# Mutating a nanobody against a tetratricopeptide repeat protein

The target is a bacterial tetratricopeptide repeat protein: MKNELLSQKIVDFTQKAKALMLNGNYQASINKYKEALDLLGEKAMNSKYAVMLFSGIGEIYFLQKKWEDALEYYGYAVNSDGGLGEPLIHLRLGQLRFELGHIEKAKDELLRAYMGGGDLMFKGEDPKYFQIICEIVCKASST

The starting nanobody, numbered sequentially along its chain: DVQLQASGGGSVQAGGSLRLSCVASQNSSSFFAMGWYRQVPGSQRERVALIAGGYEMYAGSVEGRFTISRDNAKNSIYLQMNNLKPEDSAVYYCRATTSREYWGQGTQVTVSS

The two are predicted to dock like this:
Amino acid sequence: MKNELLSQKIVDFTQKAKALMLNGNYQASINKYKEALDLLGEKAMNSKYAVMLFSGIGEIYFLQKKWEDALEYYGYAVNSDGGLGEPLIHLRLGQLRFELGHIEKAKDELLRAYMGGGDLMFKGEDPKYFQIICEIVCKASST
Amino acid sequence: DVQLQASGGGSVQAGGSLRLSCVASQNSSSFFAMGWYRQVPGSQRERVALIAGGYEMYAGSVEGRFTISRDNAKNSIYLQMNNLKPEDSAVYYCRATTSREYWGQGTQVTVSS
């Protein structure tokens, strides 16, 4: 009962946050995600919702090209339970490191995304991100 | 509420080193992150360094010179500041992040030419 009520409230907050984001109400969307985090309290980092909530905020900052703020929240996501090794998180960390001029760190993160999710992780993304790892992964594909 | 106490500021000549400390007075390991910000009078606070578990980020102007670290047993973070420059002079604030942000009172760092 308590866990089901909590789950329903998190879903409700997340649905509202996504609707706000789609309407361009970015700060209101972020605030709604933060309300969900506040509901989780001290257990937020170890919650099964943490990766989704932090990535939600990170994505809103990413869409606005607010690279440092996005990097902070995707950093929280990767440090949350189930975050390390998640290909989408590593893709975003790599893209953010690239945009901030941290090229060696960007390569490391983009390689982690590739190793976890393959070519599909880069479909629809700016080709510049894949280009910086191609010397490693494109060479490996030659047989 | 989380209370933070920053210390270790002081005056040094350019090229010198300082080590800042920040201790959380409350017994919580639930922080998303802890970090250091700095502010010169009349300017906005700027992010200097952040640590979230093993994840670290630094401002470009301090990368390679500053190192953030965390001692979970003491609820503390540290900032090792090497090769200090006059432009590093500021009040340095510790921040802890949960769903809310908590700030320490700050510690002055002054780097003379």
């Amino acid at each position: 009962m308590k866990n089901e009520l909590l789950s329903q409230k998190i879903v409700d907050f997340t649905q509202k946050a996504k609707a706000l984001m789609l309407n361009g109400n970015y700060q209101a969307s972020i605030n709604k995600y933060k309300e969900a985090l506040d509901l989780l309290g001290e257990k937020a980092m170890n919650s099964k919702y943490a990766v989704m909530l932090f990535s939600g905020i990170g994505e809103i900052y990413f869409l606005q090209k607010k690279w440092e703020d996005a990097l902070e929240y995707y950093g929280y996501a990767v440090n949350s339970d189930g975050g390390l090794g998640e290909p989408l998180i590593h893709l975003r960390l790599g893209q953010l490191r690239f945009e901030l001029g941290h090229i060696e760190k960007a390569k490391d993160e983009l390689l982690r995304a590739y190793m976890g999710g393959g070519d599909l992780m880069f479909k629809g993304e700016d080709p510049k991100y894949f280009q910086i790892i191609c010397e490693i992964v494109c060479k490996a594909s030659s047989t | 509420d989380v209370q933070l106490q920053a210390s270790g500021g002081g005056s040094v000549q350019a090229g010198g080193s300082l080590r800042l400390s920040c201790v959380a007075s409350q017994n919580s390991s639930s922080f998303f992150a802890m970090g250091w910000y700095r502010q010169v009078p009349g300017s906005q606070r700027e992010r200097v360094a952040l640590i979230a578990g093993g994840y670290e980020m630094y401002a470009g102007s301090v990368e390679g010179r500053f190192t953030i670290s965390r001692d979970n047993a003491k609820n503390s973070i540290y900032l090792q500041m090497n090769n200090l420059k006059p432009e590093d002079s500021a009040v340095y604030y510790c921040r802890a992040t949960t769903s809310r942000e908590y700030w320490g009172q700050g510690t002055q760092v002054t780097v003379s030419s």

None of these binders has been made or tested; all structures and binding effects are predictions.

## S30G, T97I and S99G

In the binder's loops, S30 (CDR1) touches target E42, T97 (CDR3) touches target Y76, and S99 (CDR3) meets target L37 and hydrogen-bonds to D38. Does the S30G/T97I/S99G variant lose affinity?

Yes, predicted affinity falls, so the starting design remains the baseline. All three new residues only graze the target, and fresh polar contacts from binder T98 and E101 apparently cannot compensate.

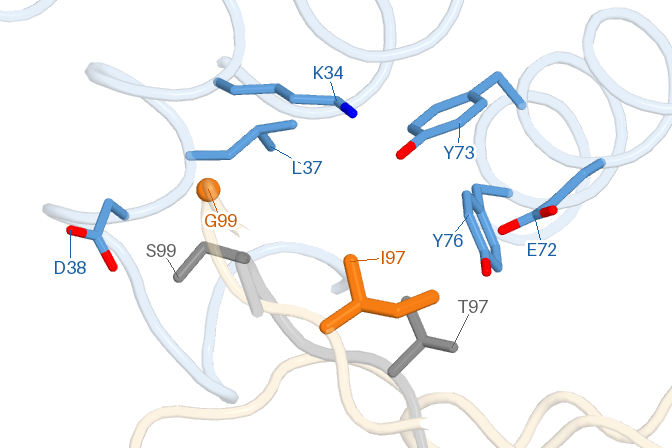
S99G and T97I, with old side chains gray and new ones orange, near target L37, D38 and Y76 in blue. Throughout, dashed lines are the polar contacts of just the one model drawn; the text follows the consensus of the predictions, so the two can differ.

## F32I and A52S

F32 in CDR1 nestles among target L37, A44, M45, F54 and Y76, while A52 in CDR2 meets target Y76 and N79. Would F32I with A52S hurt the binder's grip?

Yes, predicted binding weakens, and both are dropped. I32 loses target L37 and A44, and S52 makes only faint contact. Isoleucine may be too small for this hydrophobic patch.

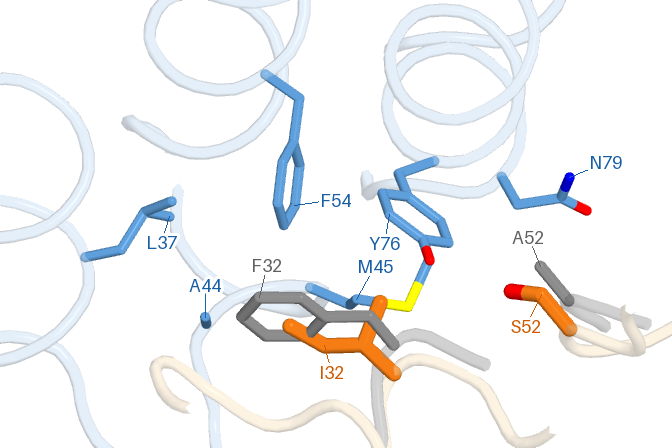
F32I and A52S near target L37, A44, Y76 and N79.

## Y55F, M57F and T97V

In CDR2, Y55 lies against target L71, G75, V78 and L93, and M57 against target L71 and E72. Binder T97 touches target Y76. How does Y55F/M57F/T97V fare against the baseline?

It is predicted to fare better and becomes the baseline. F55 trades target L93 for R97, F57 reaches target E68, L71 and H102, and V97 keeps target Y76. More hydrophobic side chains may suit these helical surfaces, though no mutation can be credited alone.

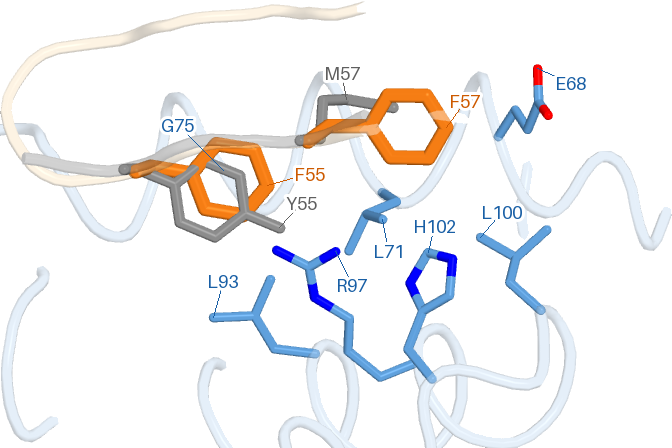
Y55F and M57F near target E68, L71, G75 and H102.

## F32N, G53Y and F57T

Binder F32 covers the hydrophobic patch, G53 brushes target N79, and F57 rests on target E68, L71 and H102. Do F32N, G53Y and F57T disrupt association?

Yes, predicted association suffers greatly, and the baseline stays. No reliable bound arrangement emerges to explain why, although removing two interface rings is a plausible cause.

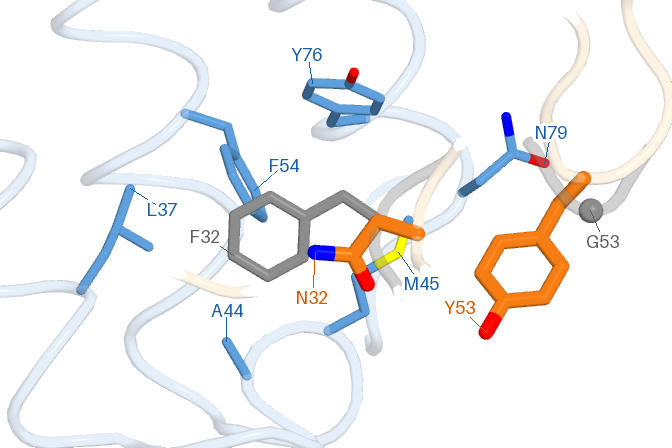
F32N and G53Y with target L37, F54, Y76 and N79.

## S99D and R100I

Target D38 takes a hydrogen bond from binder S99 and a salt bridge from binder R100. Would S99D with R100I change binding?

Yes, it is predicted to be far weaker, so neither is kept. The binder cannot be placed confidently. Removing a positive charge and adding a negative one near target D38 probably turns attraction into repulsion.

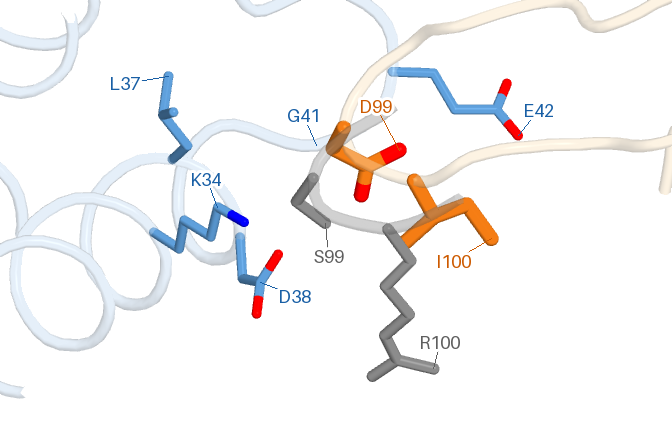
S99D and R100I with target K34, L37 and D38.

## F32Y and A52S

Binder F32 occupies the hydrophobic patch, and A52 leans on target Y76. Does the F32Y/A52S variant lose affinity?

No, it gains predicted affinity and becomes the baseline. Y32 retains the whole patch, while S52 adds hydrogen bonds to target N79. Since A52S also accompanies the losing F32I, any benefit from serine may depend on a ring at position 32.

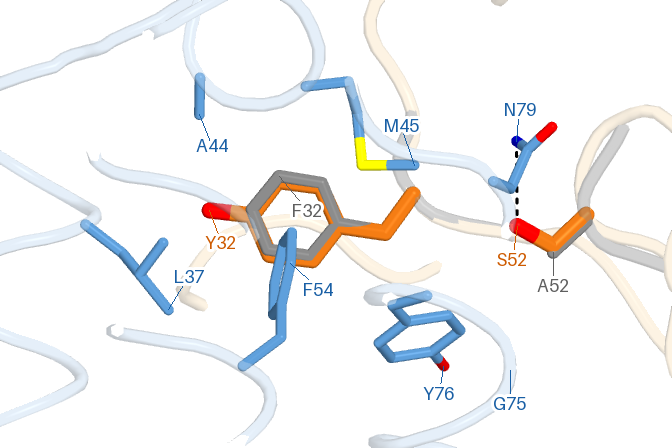
F32Y and A52S near target L37, M45, Y76 and N79.

## A33G and S52G

Binder A33, in CDR1, and S52 both touch target Y76, and S52 hydrogen-bonds to target N79. Would A33G with S52G hurt the grip?

No, predicted binding holds about steady, and the baseline stays. G33 only skims target Y76, and G52 makes no lasting contact. The contacts do not explain why these losses cost so little.

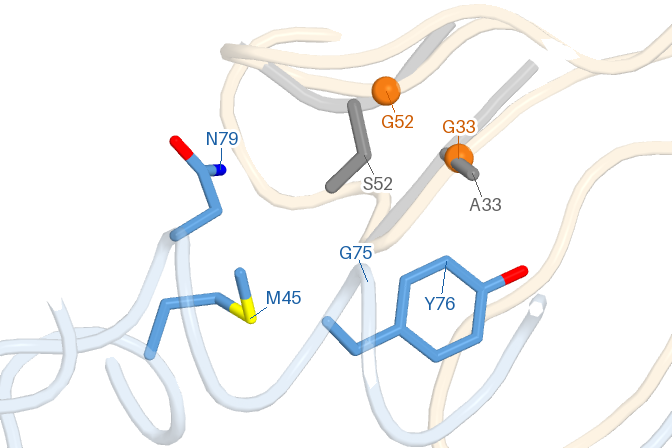
S52G and A33G near target Y76 and N79.

## S52N, E56Y and Y58T

In CDR2, S52 engages target Y76 and N79, E56's backbone bonds to target R97, and Y58 brushes target H102 and K105. How does S52N/E56Y/Y58T compare with the baseline?

It fares worse in the prediction and is set aside. The hydrogen bonds survive and T58 stays peripheral, but N52 leaves target Y76, which may account for the decline.

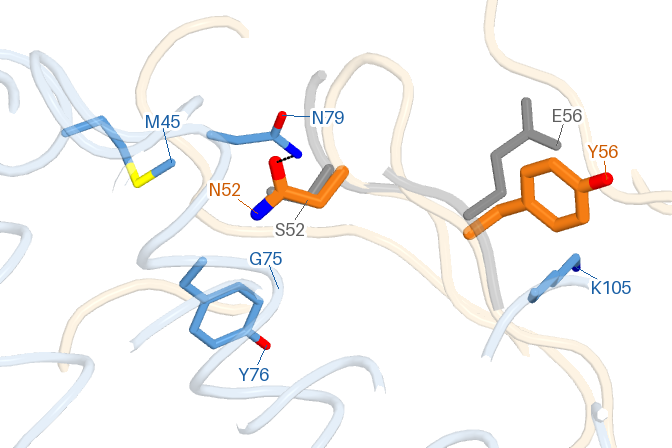
S52N and E56Y near target Y76, N79 and K105.

## S52R and F55Y

Binder S52 sits against target Y76 and N79, and F55 against target L71 and G75. Do S52R and F55Y disrupt association?

Yes, severely in the prediction, and both are discarded. R52 reaches the backbone of target L71, while Y55 loses steady contact. Tyrosine packs well at 55 in the starting design, so the long arginine may be displacing it.

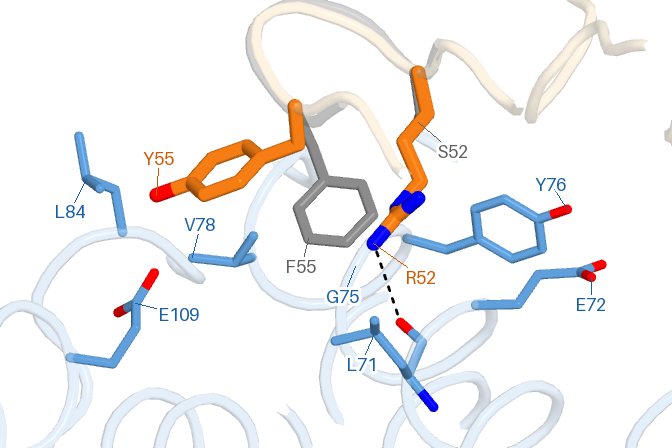
S52R and F55Y near target L71, G75 and Y76.

## S28I and F55L

S28 in CDR1 has no lasting contact, whereas binder F55 covers target L71 and G75. Would S28I with F55L leave binding any different?

Yes, it is expected to be much weaker, so the baseline stands. I28 remains unengaged, and L55 keeps only target G75. Leucine probably cannot span the surface that a flat ring covers.

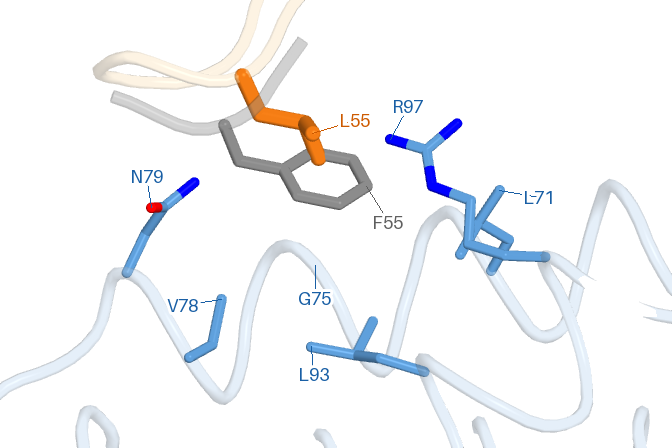
F55L near target L71, G75 and V78.

## F55N and S99N

Binder F55 rests on target L71 and G75, and S99 on target L37 and D38. Does the F55N/S99N variant lose affinity?

Yes, predicted affinity drops sharply, and neither is retained. N55 hydrogen-bonds to target N79, apparently a poor exchange for hydrophobic packing. N99 loses the hydrogen bond to target D38, and binder Y32 slips off target L37.

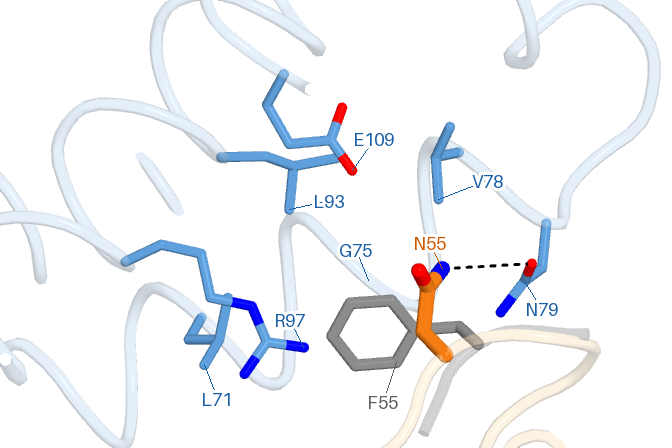
F55N near target L71, G75 and N79.

## S30R and A33G

Binder S30 touches target E42, and A33 touches target Y76. Would S30R with A33G hurt the grip?

No, the predicted grip improves, making this the baseline. R30 forms a salt bridge with target E42, while G33 hardly reaches target Y76. The charge pairing is the likelier benefit, although it is not tried alone.

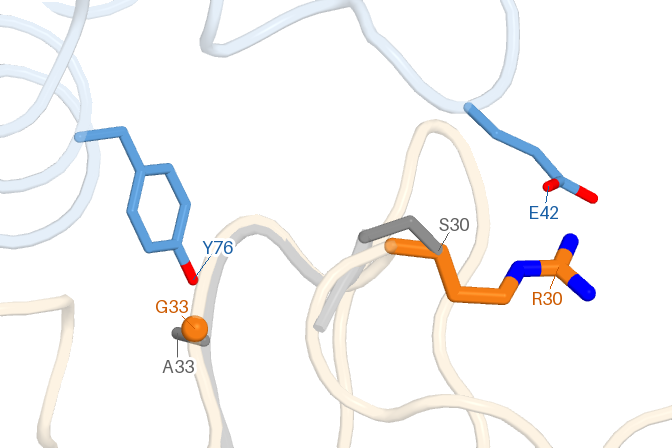
S30R and A33G near target E42 and Y76.

## S52A, V97P and S99K

Binder S52 and V97 lie against target Y76, and S52 and S99 hydrogen-bond to target N79 and D38, respectively. How does S52A/V97P/S99K fare against the baseline?

It is predicted to fare far worse and is dropped. K99 gains a salt bridge to target D38, but A52 loses its hydrogen bond and P97 only grazes the target. Proline's constrained backbone may distort CDR3.

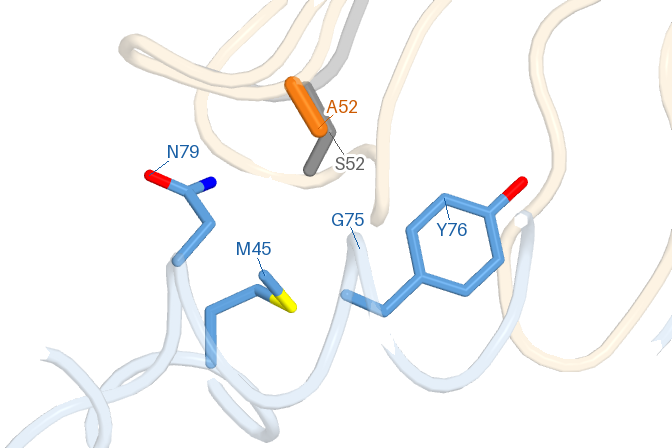
S52A near target Y76 and N79.

## R95H and S99W

In CDR3, R95 forms a salt bridge with target E72, and S99 hydrogen-bonds to target D38. Do R95H and S99W disrupt association?

Yes, modelled association is much poorer, and the baseline holds. Both polar links vanish. W99 spreads over target L37, G41, E42 and M45, but this packing seemingly cannot replace them.

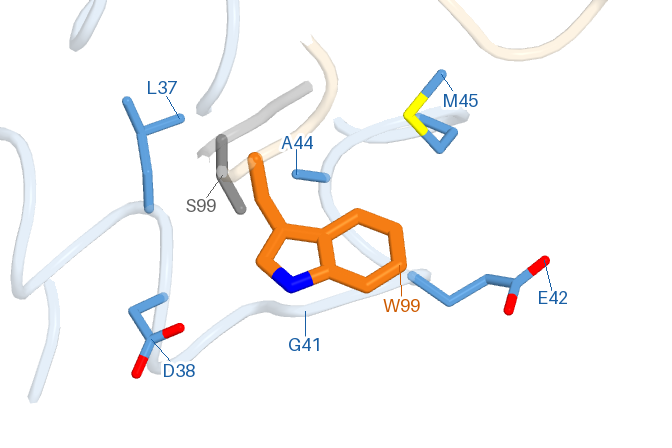
S99W near target L37, D38 and M45, with the old binder laid onto the new pose.

## G33N, S52Y and Y58Q

Binder G33 and Y58 skim target Y76 and H102, respectively, while S52 engages target Y76 and N79. Would G33N, S52Y and Y58Q alter binding?

Yes, predicted binding is far weaker, and none carries forward. N33 and Y52 both make hydrogen bonds, yet binder Y32, F55 and F57 each lose some packing. Bulk at 33 and 52 may push these rings out of place.

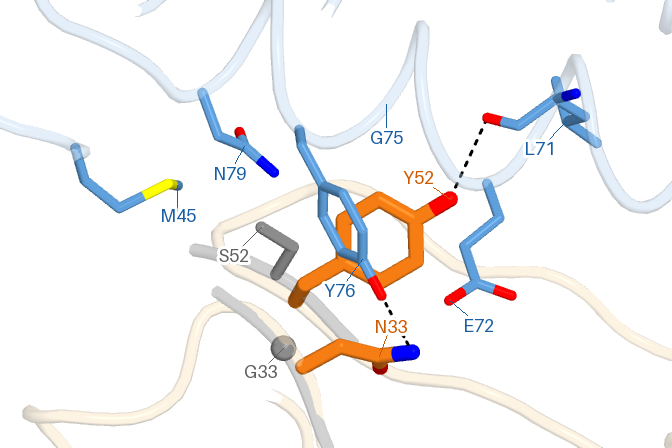
S52Y and G33N near target L71, Y76 and N79.

## F57Q and Y58F

Binder F57 lies against target E68, L71 and H102, while Y58 just reaches target H102. Does the F57Q/Y58F variant lose affinity?

No, predicted affinity is roughly preserved, and the baseline is unchanged. Q57 keeps target L71 and hydrogen-bonds to the backbone of target E68, perhaps offsetting the lost ring. F58 remains peripheral.

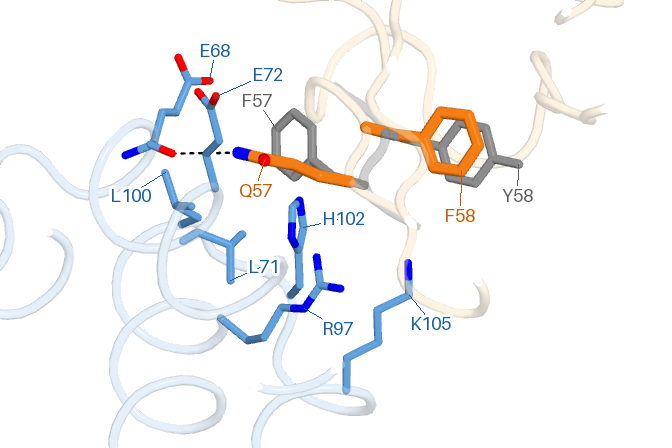
F57Q and Y58F near target E68, L71 and H102.

## R30S and G33Y

Binder R30 pairs with target E42, and G33 lies close to target Y76. Would R30S with G33Y hurt the grip?

Yes, the predicted grip weakens greatly, and both are rejected. No dependable complex emerges. Earlier baselines manage with S30, so crowding by Y33 is the stronger suspect.

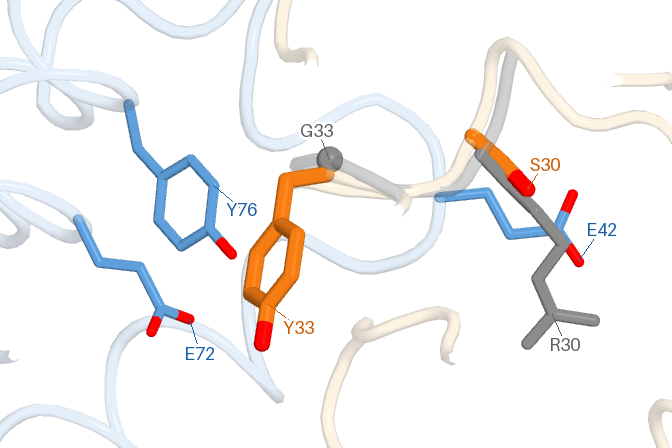
G33Y and R30S near target E42, E72 and Y76, with the variant laid onto the earlier design's pose.

## G33D and E56K

Binder G33 brushes target Y76, and E56's backbone bonds to target R97. How does G33D/E56K compare with the baseline?

It is predicted to fare much worse and is not adopted. Its placement is too uncertain to show contacts. D33 might crowd the interface or repel target E72, and K56 might repel target R97.

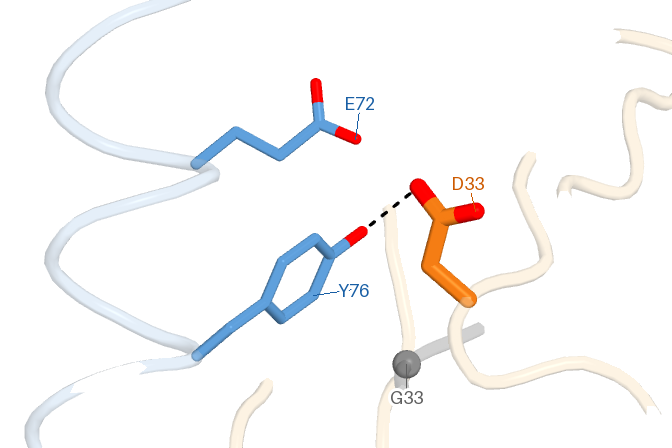
G33D with target E72 and Y76.

## What the target wants from a binder

The best design combines S30R, F32Y, A33G, A52S, Y55F, M57F and T97V. It has a confidently modelled interface and is predicted to bind far better than the start.

Its sequence: DVQLQASGGGSVQAGGSLRLSCVASQNSSRFYGMGWYRQVPGSQRERVALISGGFEFYAGSVEGRFTISRDNAKNSIYLQMNNLKPEDSAVYYCRAVTSREYWGQGTQVTVSS

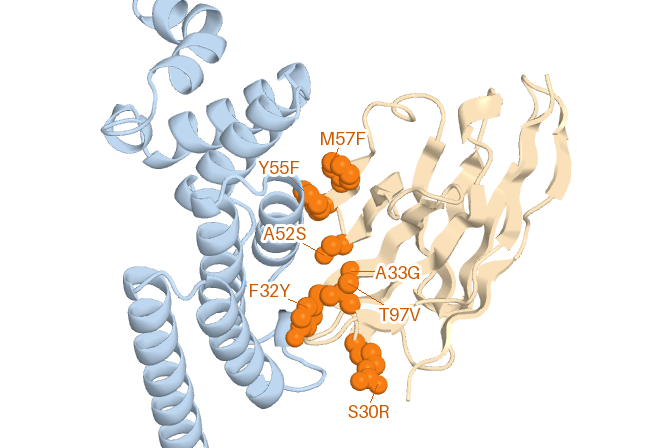
The final complex, with the target pale blue, the binder pale orange and side chains that differ from the start as orange spheres.

The predictions favor aromatic rings at binder positions 32 and 55: tyrosine on the target's L37, A44, M45, F54 and Y76, and phenylalanine across its L71, G75 and V78. Binder position 57 accepts phenylalanine or glutamine against target L71, and valine suits 97 beside target Y76. Positions 33 and 52 do best small, with S52 offering a hydrogen bond to target N79.

Around this core, the favored design meets the target's acidic residues: binder R30 pairs with target E42, R95 with E72, and framework R47 with E68, D69 and E72, while binder S99 hydrogen-bonds to target D38.

Because the mutations come in groups, individual effects remain inferences. Still, the predictions argue against losing the rings at 32 or 55, adding bulk at 33 or 52, and replacing R95 or S99, even when the substitute makes a new contact.